# Reading a nanobody interface on nitrogen regulatory protein P-II

The target was nitrogen regulatory protein P-II from Sebaldella, and the binder was a 125-residue nanobody.

Target sequence: MKEVKILFASYLLDTVVSEIKESGVERYLILSKITGQWRKDLKHFDNHVWPGTDSMLLLIVEDEQAQEIVDVVRKIKDDLSDRIALAVIVTPIDAVVF

Starting design: QVQLVESGGGLVQTGGSLRLSCAASGRYLRAYALGWFRQAPGKEREFVSSIRWSGGSTFYANSVKGRFTISRDNAKNTVYLQMNSLKAEDTAVYYCAADLARGHLKLPPELALYWGQGTQVTVSS

Predicted complex (target, then binder):
């Protein structure tokens, strides 16, 4: 099994959730109102200088589904822009209890 | 790519109502905000109203606030502009526009990524 973290600008939430649900993802957690910096020209601090926030989805999925999610994220970036605040991290899980 | 098709324009008397529709097609529409702009003959294109596809935040120009209502139907990928209490100065070509909803849609006209072809609204006495 894999842990998958999808980080993105909060305006992408419905897009990302919709696309991963189409891949058959049923279990996910949403962390909201995250602040920080992706790069010098892309920051989200929820203020008048750097408006906006980020969000994160936390997923626990099978290995094959983790690859499908990576492919979904690549396609979103290809279709919208490679420069949008959107990233995916995949990590192996040694143990998990539901 | 996003395509936008406006409809619902026409001739209406002062004080009347019209509903404009903007049918959107394309991928990842939920990442966009849609807005309405208008251009009267001899004038610059001006912002009317906008709505974020996700979350539903709305904005209105002061000249239409209280008379116009923007809404969306996610199932039909369509944005509506309900125009009430129409005045002669509302006569214009109305354009639907879209851009990525980075924060909130507050587009100057030149920054919109996609434009419809426009629909004529004429308000007569």

Numbering runs sequentially along each chain, not by an antibody scheme. Every structure and effect on binding was predicted computationally rather than measured.

The starting design sat against a helical face of the target. In the binder's CDR1 loop, Arg27 formed salt bridges with target Glu19 and Asp79, while Tyr28 lay against target Thr15, Glu19, Ile76, Asp79 and Leu80. In CDR2, Ser54 hydrogen-bonded to target Asp14. CDR3 met target Leu80 through Leu100, and target Tyr11 through Ala101 and Arg102.

Each candidate added mutations to the best design so far, and they were carried forward only if the prediction improved.

## Candidate 1

For this binder, R27G with Y28R was predicted to hinder binding severely. Glycine removed the charge that paired with target Glu19 and Asp79, while arginine brought a charge toward the greasy target residues Ile76 and Leu80. Either could have hurt, and no reliable pose emerged.

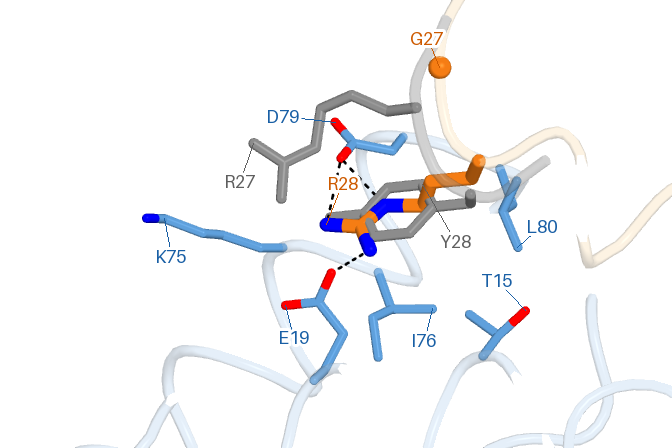
R27G and Y28R near target Thr15, Glu19, Asp79 and Leu80, with old side chains gray, new ones orange and target residues blue. Here and below, any dashes link polar atoms that lie close in one sampled model; some don't hold up in repeat predictions, and the text doesn't count them.

## Candidate 2

Applied to the best design so far, R52Y with S54H was about neutral for predicted binding and was not kept. In CDR2, Arg52 had grazed target Tyr11, and tyrosine found no lasting contact. His54 left target Asp14 to lie against Ser10, Tyr11 and Leu13, hydrogen-bonding to the Ser10 backbone. These gains may have offset the loss of binder Arg27's salt bridge to target Asp79.

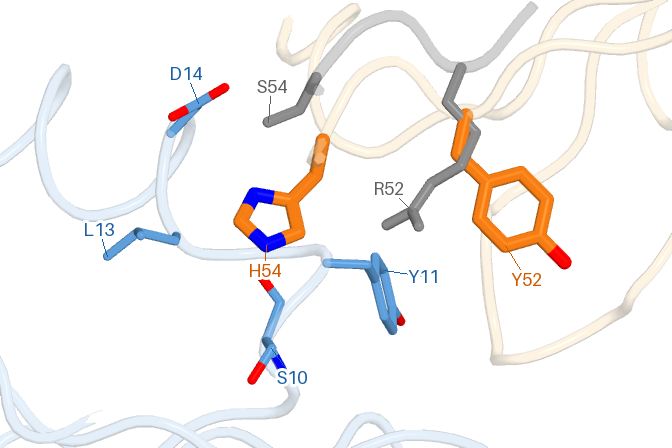
S54H and R52Y with target Ser10, Tyr11, Leu13 and Asp14.

## Candidate 3

According to the prediction, the R27E and L100W variant bound far worse than the best design so far. Its placement was uncertain, but glutamate would face the acidic target residues Glu19 and Asp79, inviting repulsion. Tryptophan may also have been too large for Leu100's place against target Leu80.

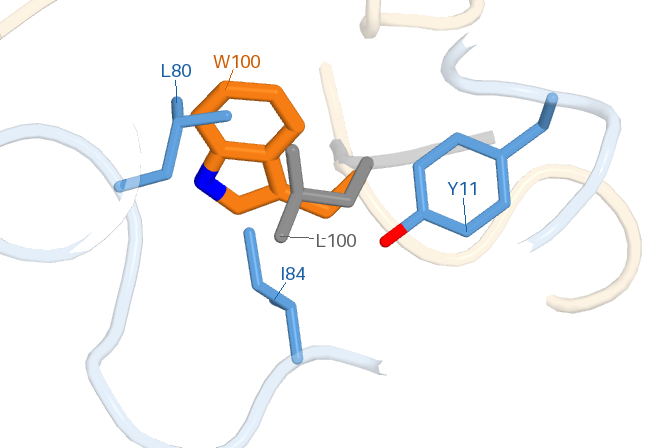
L100W, superposed, with target Tyr11, Leu80 and Ile84.

## Candidate 4

As for R27Y with A101F, the modelled binder ended up binding much worse, without a dependable pose. Tyrosine could not replace Arg27's salt bridges, and phenylalanine added a ring where a methyl group had already reached target Tyr11.

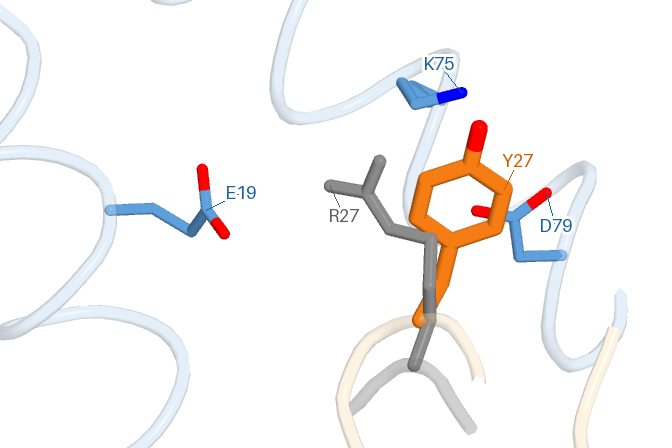
R27Y with target Glu19, Lys75 and Asp79.

## Candidate 5

For this binder, Y32P with G103N was expected to hinder binding greatly, and its position became unclear. Tyr32 in CDR1 had rested on target Leu80, and Gly103 in CDR3 had brushed target Tyr11. Introducing proline and removing glycine both restrict a backbone, so either loop may have changed shape.

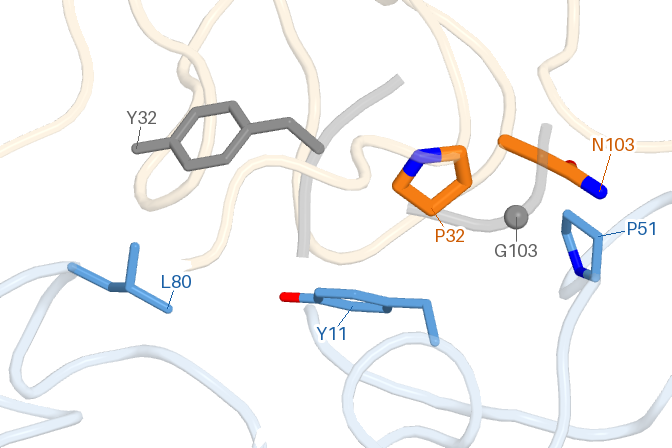
G103N and Y32P with target Tyr11, Pro51 and Leu80.

## Candidate 6

Applied to the best design so far, A31G with R52Q strongly disfavored predicted binding. Ala31 had hydrogen-bonded through the backbone to target Thr15. Glycine could make that bond too, but might loosen CDR1. Arg52 had hardly met the target, and with no trustworthy pose, the contacts left the loss unexplained.

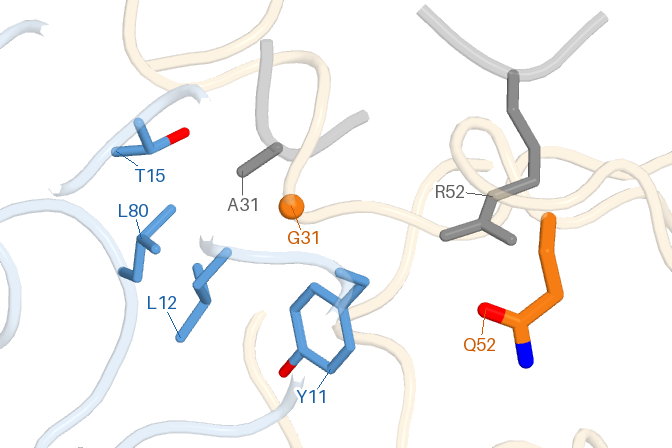
A31G and R52Q with target Tyr11, Leu12, Thr15 and Leu80.

## Candidate 7

According to the prediction, the S54H and R102W variant bound worse than the best design so far. His54 made the same contacts as in candidate 2, and binder Arg27 again lost its bridge to target Asp79. Trp102 only skimmed target Tyr11, which arginine had pressed against. That may explain the decline, although the two candidates also differed at binder position 52.

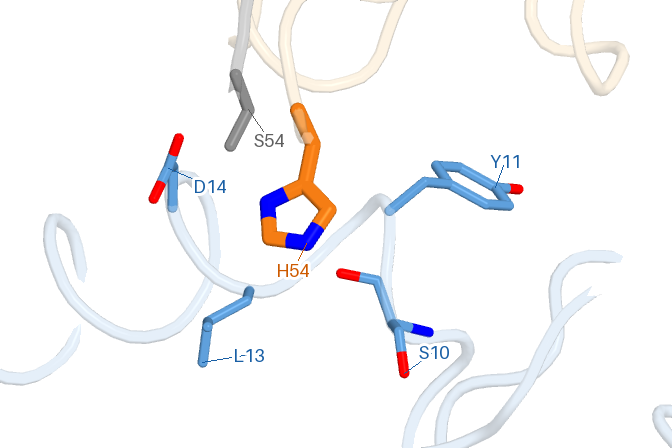
S54H with target Ser10, Tyr11, Leu13 and Asp14.

## Candidate 8

As for Y28F with A101W, the binder was predicted to end up binding far worse, with no settled pose. Phenylalanine kept Tyr28's ring but lacked the hydroxyl for hydrogen bonding to target Asp79. Tryptophan was the much larger change and may have crowded target Tyr11.

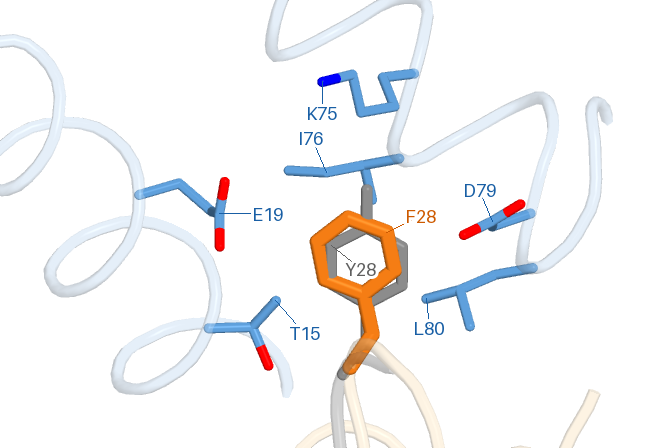
Y28F with target Thr15, Glu19, Ile76, Asp79 and Leu80.

## Candidate 9

For this binder, R27L with Y28I hindered computed binding sharply and left its placement in doubt. Leucine offered no charge to target Glu19 and Asp79. Isoleucine could suit target Ile76 and Leu80 chemically, but it branches next to the backbone and may have fitted poorly.

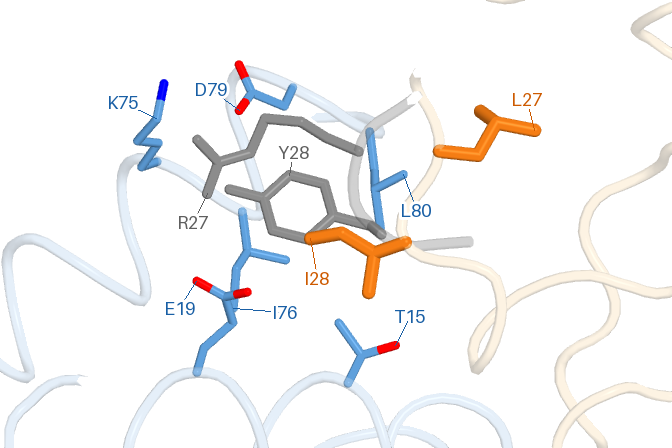
Y28I and R27L, superposed, with target Glu19, Ile76, Asp79 and Leu80.

## Candidate 10

Applied to the best design so far, R30Q with A101V heavily disfavored modelled binding, and no convincing pose appeared. Arg30 in CDR1 had leaned on target Asp14, and glutamine removed its charge. Valine was another enlargement of Ala101, again consistent with limited room beside target Tyr11.

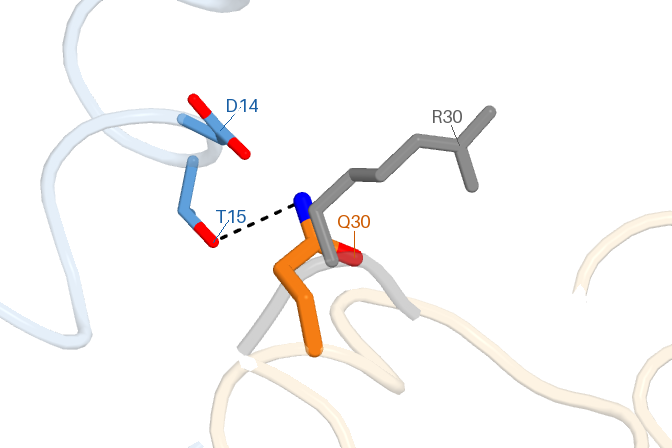
R30Q with target Asp14 and Thr15.

## Candidate 11

According to the prediction, the R27Y and A101L variant bound much worse than the best design so far. It could not be placed reliably, echoing candidate 4. Both removed Arg27's charge and enlarged Ala101 beside target Tyr11, so the two effects remained entangled.

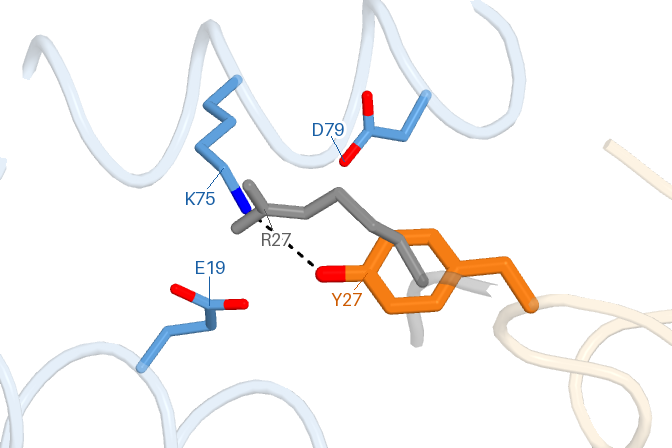
R27Y beside target Glu19, Lys75 and Asp79.

## Candidate 12

As for Y28L with R30S, the binder ended up with better predicted binding, and this became the best design so far. Leu28 kept tyrosine's packing against target Thr15, Glu19, Ile76, Asp79 and Leu80, although the hydrogen bond to Asp79 was gone. Ser30 traded contact with target Asp14 for a hydrogen bond to Thr15, and binder Ala31 now reached target Leu80.

The smaller side chains may have let CDR1 settle closer, though neither mutation could take the credit alone. The result also suggested that the missing hydroxyl was not candidate 8's main problem.

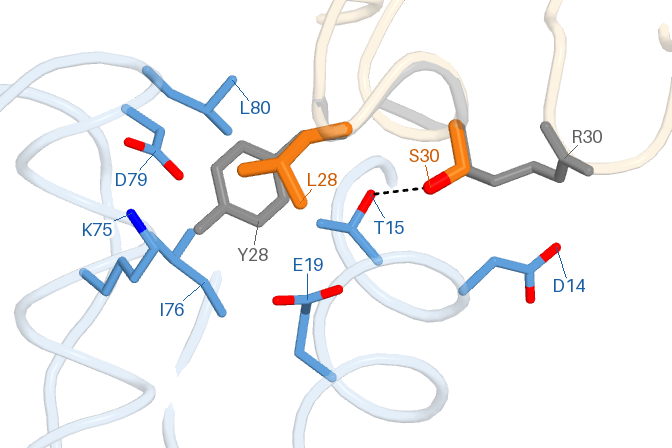
Y28L and R30S with target Asp14, Thr15, Glu19, Ile76, Asp79 and Leu80.

## Candidate 13

For this binder, R52K with A112P was predicted to help binding, and both joined Y28L and R30S in the best design so far. Lys52 lost arginine's faint touch on target Tyr11, and position 112 in CDR3 had no persistent target contact before or after. The contacts therefore did not explain the gain. Proline might have steadied CDR3, but that remained conjecture.

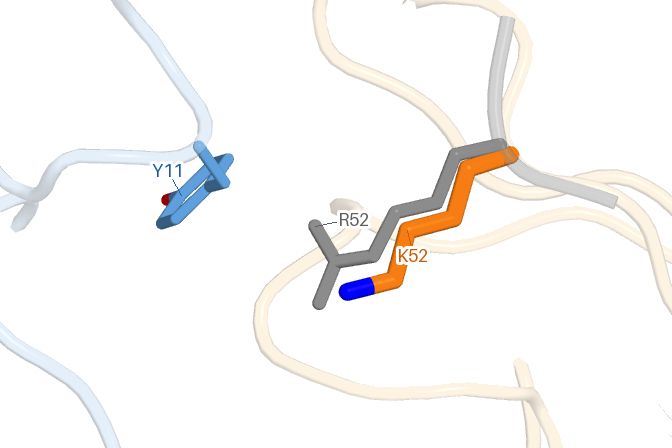
R52K with target Tyr11.

## Candidate 14

Applied to the best design so far, L28G with Y32A greatly disfavored predicted binding, leaving the pose unresolved. Leu28 had spanned target residues from Thr15 to Leu80, and Tyr32 had also covered Leu80. Trimming both probably removed much of CDR1's hydrophobic grip.

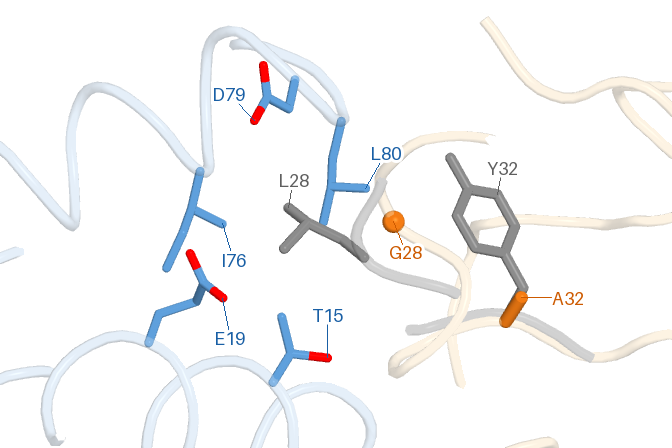
L28G and Y32A, superposed, with target Thr15, Glu19, Ile76, Asp79 and Leu80.

## Candidate 15

According to the prediction, the R27G and A31G variant bound far worse than the best design so far and had no clear placement. The glycines removed Arg27's salt bridges and the Ala31 methyl group near target Leu80, and probably made CDR1 floppier.

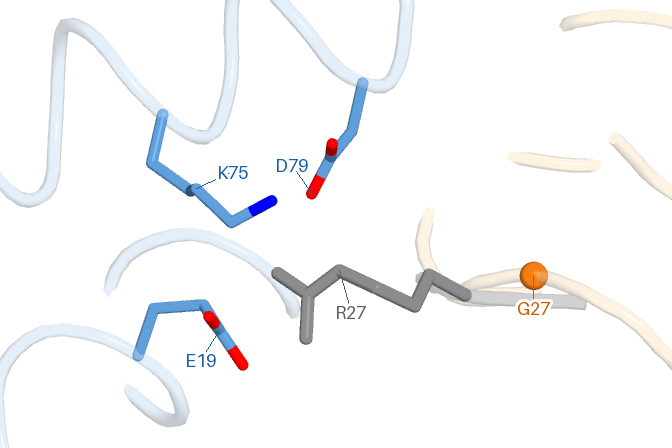
R27G, superposed, with target Glu19, Lys75 and Asp79.

## Candidate 16

As for L28I with L100F, the computed binder ended up binding much worse, without a reliable pose. Both mutations preserved hydrophobicity but altered shape: isoleucine moved Leu28's branch point, and phenylalanine put a ring where Leu100 met target Tyr11 and Leu80. Shape seemed to matter in at least one of these places.

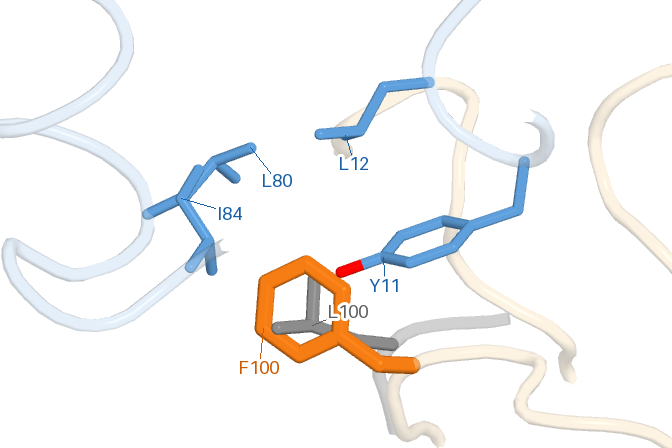
L100F, superposed, with target Tyr11, Leu12, Leu80 and Ile84.

## Candidate 17

For this binder, R27L with S54K was expected to hinder binding severely. The nanobody adopted a different pose, with Leu27 only brushing target Glu64, Gln67 and Asp71, its former salt bridges gone. Lys54 found no stable partner, even though its charge might have seemed a match for target Asp14, serine's former partner.

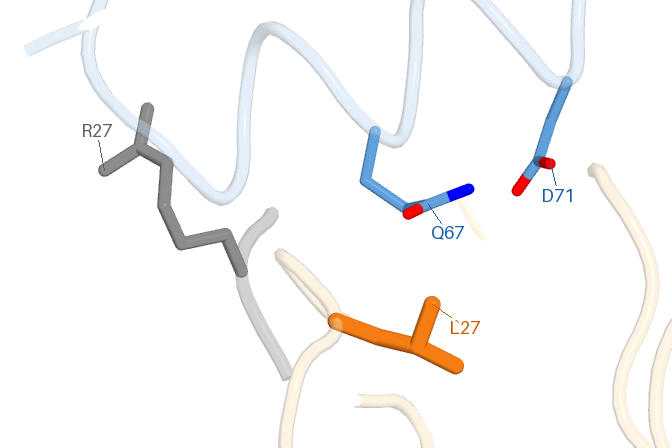
R27L, with the two binders superposed, near target Gln67 and Asp71.

## Candidate 18

Applied to the best design so far, S54E with G55D strongly disfavored predicted binding. Glu54 still lay against target Asp14 and hydrogen-bonded to its backbone, but brought two negative charges together. Asp55 lost glycine's light contact with Asp14 and added another acid to CDR2. Repulsion was a likely cause.

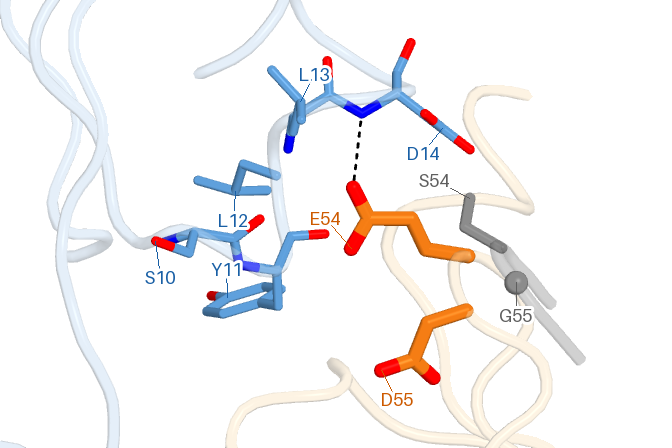
S54E and G55D with target Ser10, Tyr11, Leu12, Leu13 and Asp14.

## Candidate 19

According to the prediction, the A31S and R102Y variant bound far worse than the best design so far, and its pose was uncertain. Serine added a polar group where Ala31 met the hydrophobic target Leu80. Tyrosine, like tryptophan earlier, may have fitted target Tyr11 less well than Arg102 did.

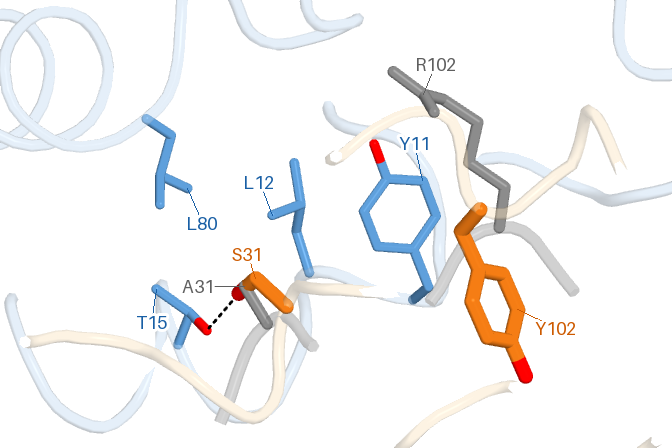
A31S and R102Y with target Tyr11, Leu12, Thr15 and Leu80.

## What this target asked of a binder

The best design overall was candidate 13, carrying Y28L, R30S, R52K and A112P. It was predicted to bind far better than the starting design, with moderate confidence in its interface.

Final design: QVQLVESGGGLVQTGGSLRLSCAASGRLLSAYALGWFRQAPGKEREFVSSIKWSGGSTFYANSVKGRFTISRDNAKNTVYLQMNSLKAEDTAVYYCAADLARGHLKLPPELPLYWGQGTQVTVSS

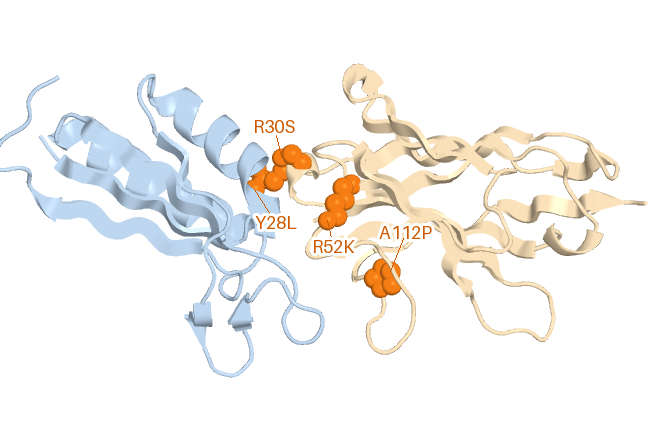
The whole final complex, with the target pale blue, the binder pale orange and side chains that differ from the start as orange spheres.

Because mutations came in pairs, each positional preference was an inference. In CDR1, the predictions favored Arg27 facing target Glu19 and Asp79, despite the like charge of nearby target Lys75. They favored Leu28 across target Thr15, Ile76 and Leu80, together with a small, polar Ser30 bonding to Thr15. Binder Ala31, Tyr32 and Leu100 completed the cover over target Leu80.

Elsewhere, the predictions favored a small, neutral Ser54 at target Asp14, and Ala101 and Arg102 against target Tyr11. Binder Lys52 and Pro112 were favored as a pair, without a steady target contact. The changes to avoid, by these predictions, were removing Arg27, putting glycine into CDR1's contact positions, enlarging binder residues 100 or 101, making 102 aromatic, and placing acids beside target Asp14.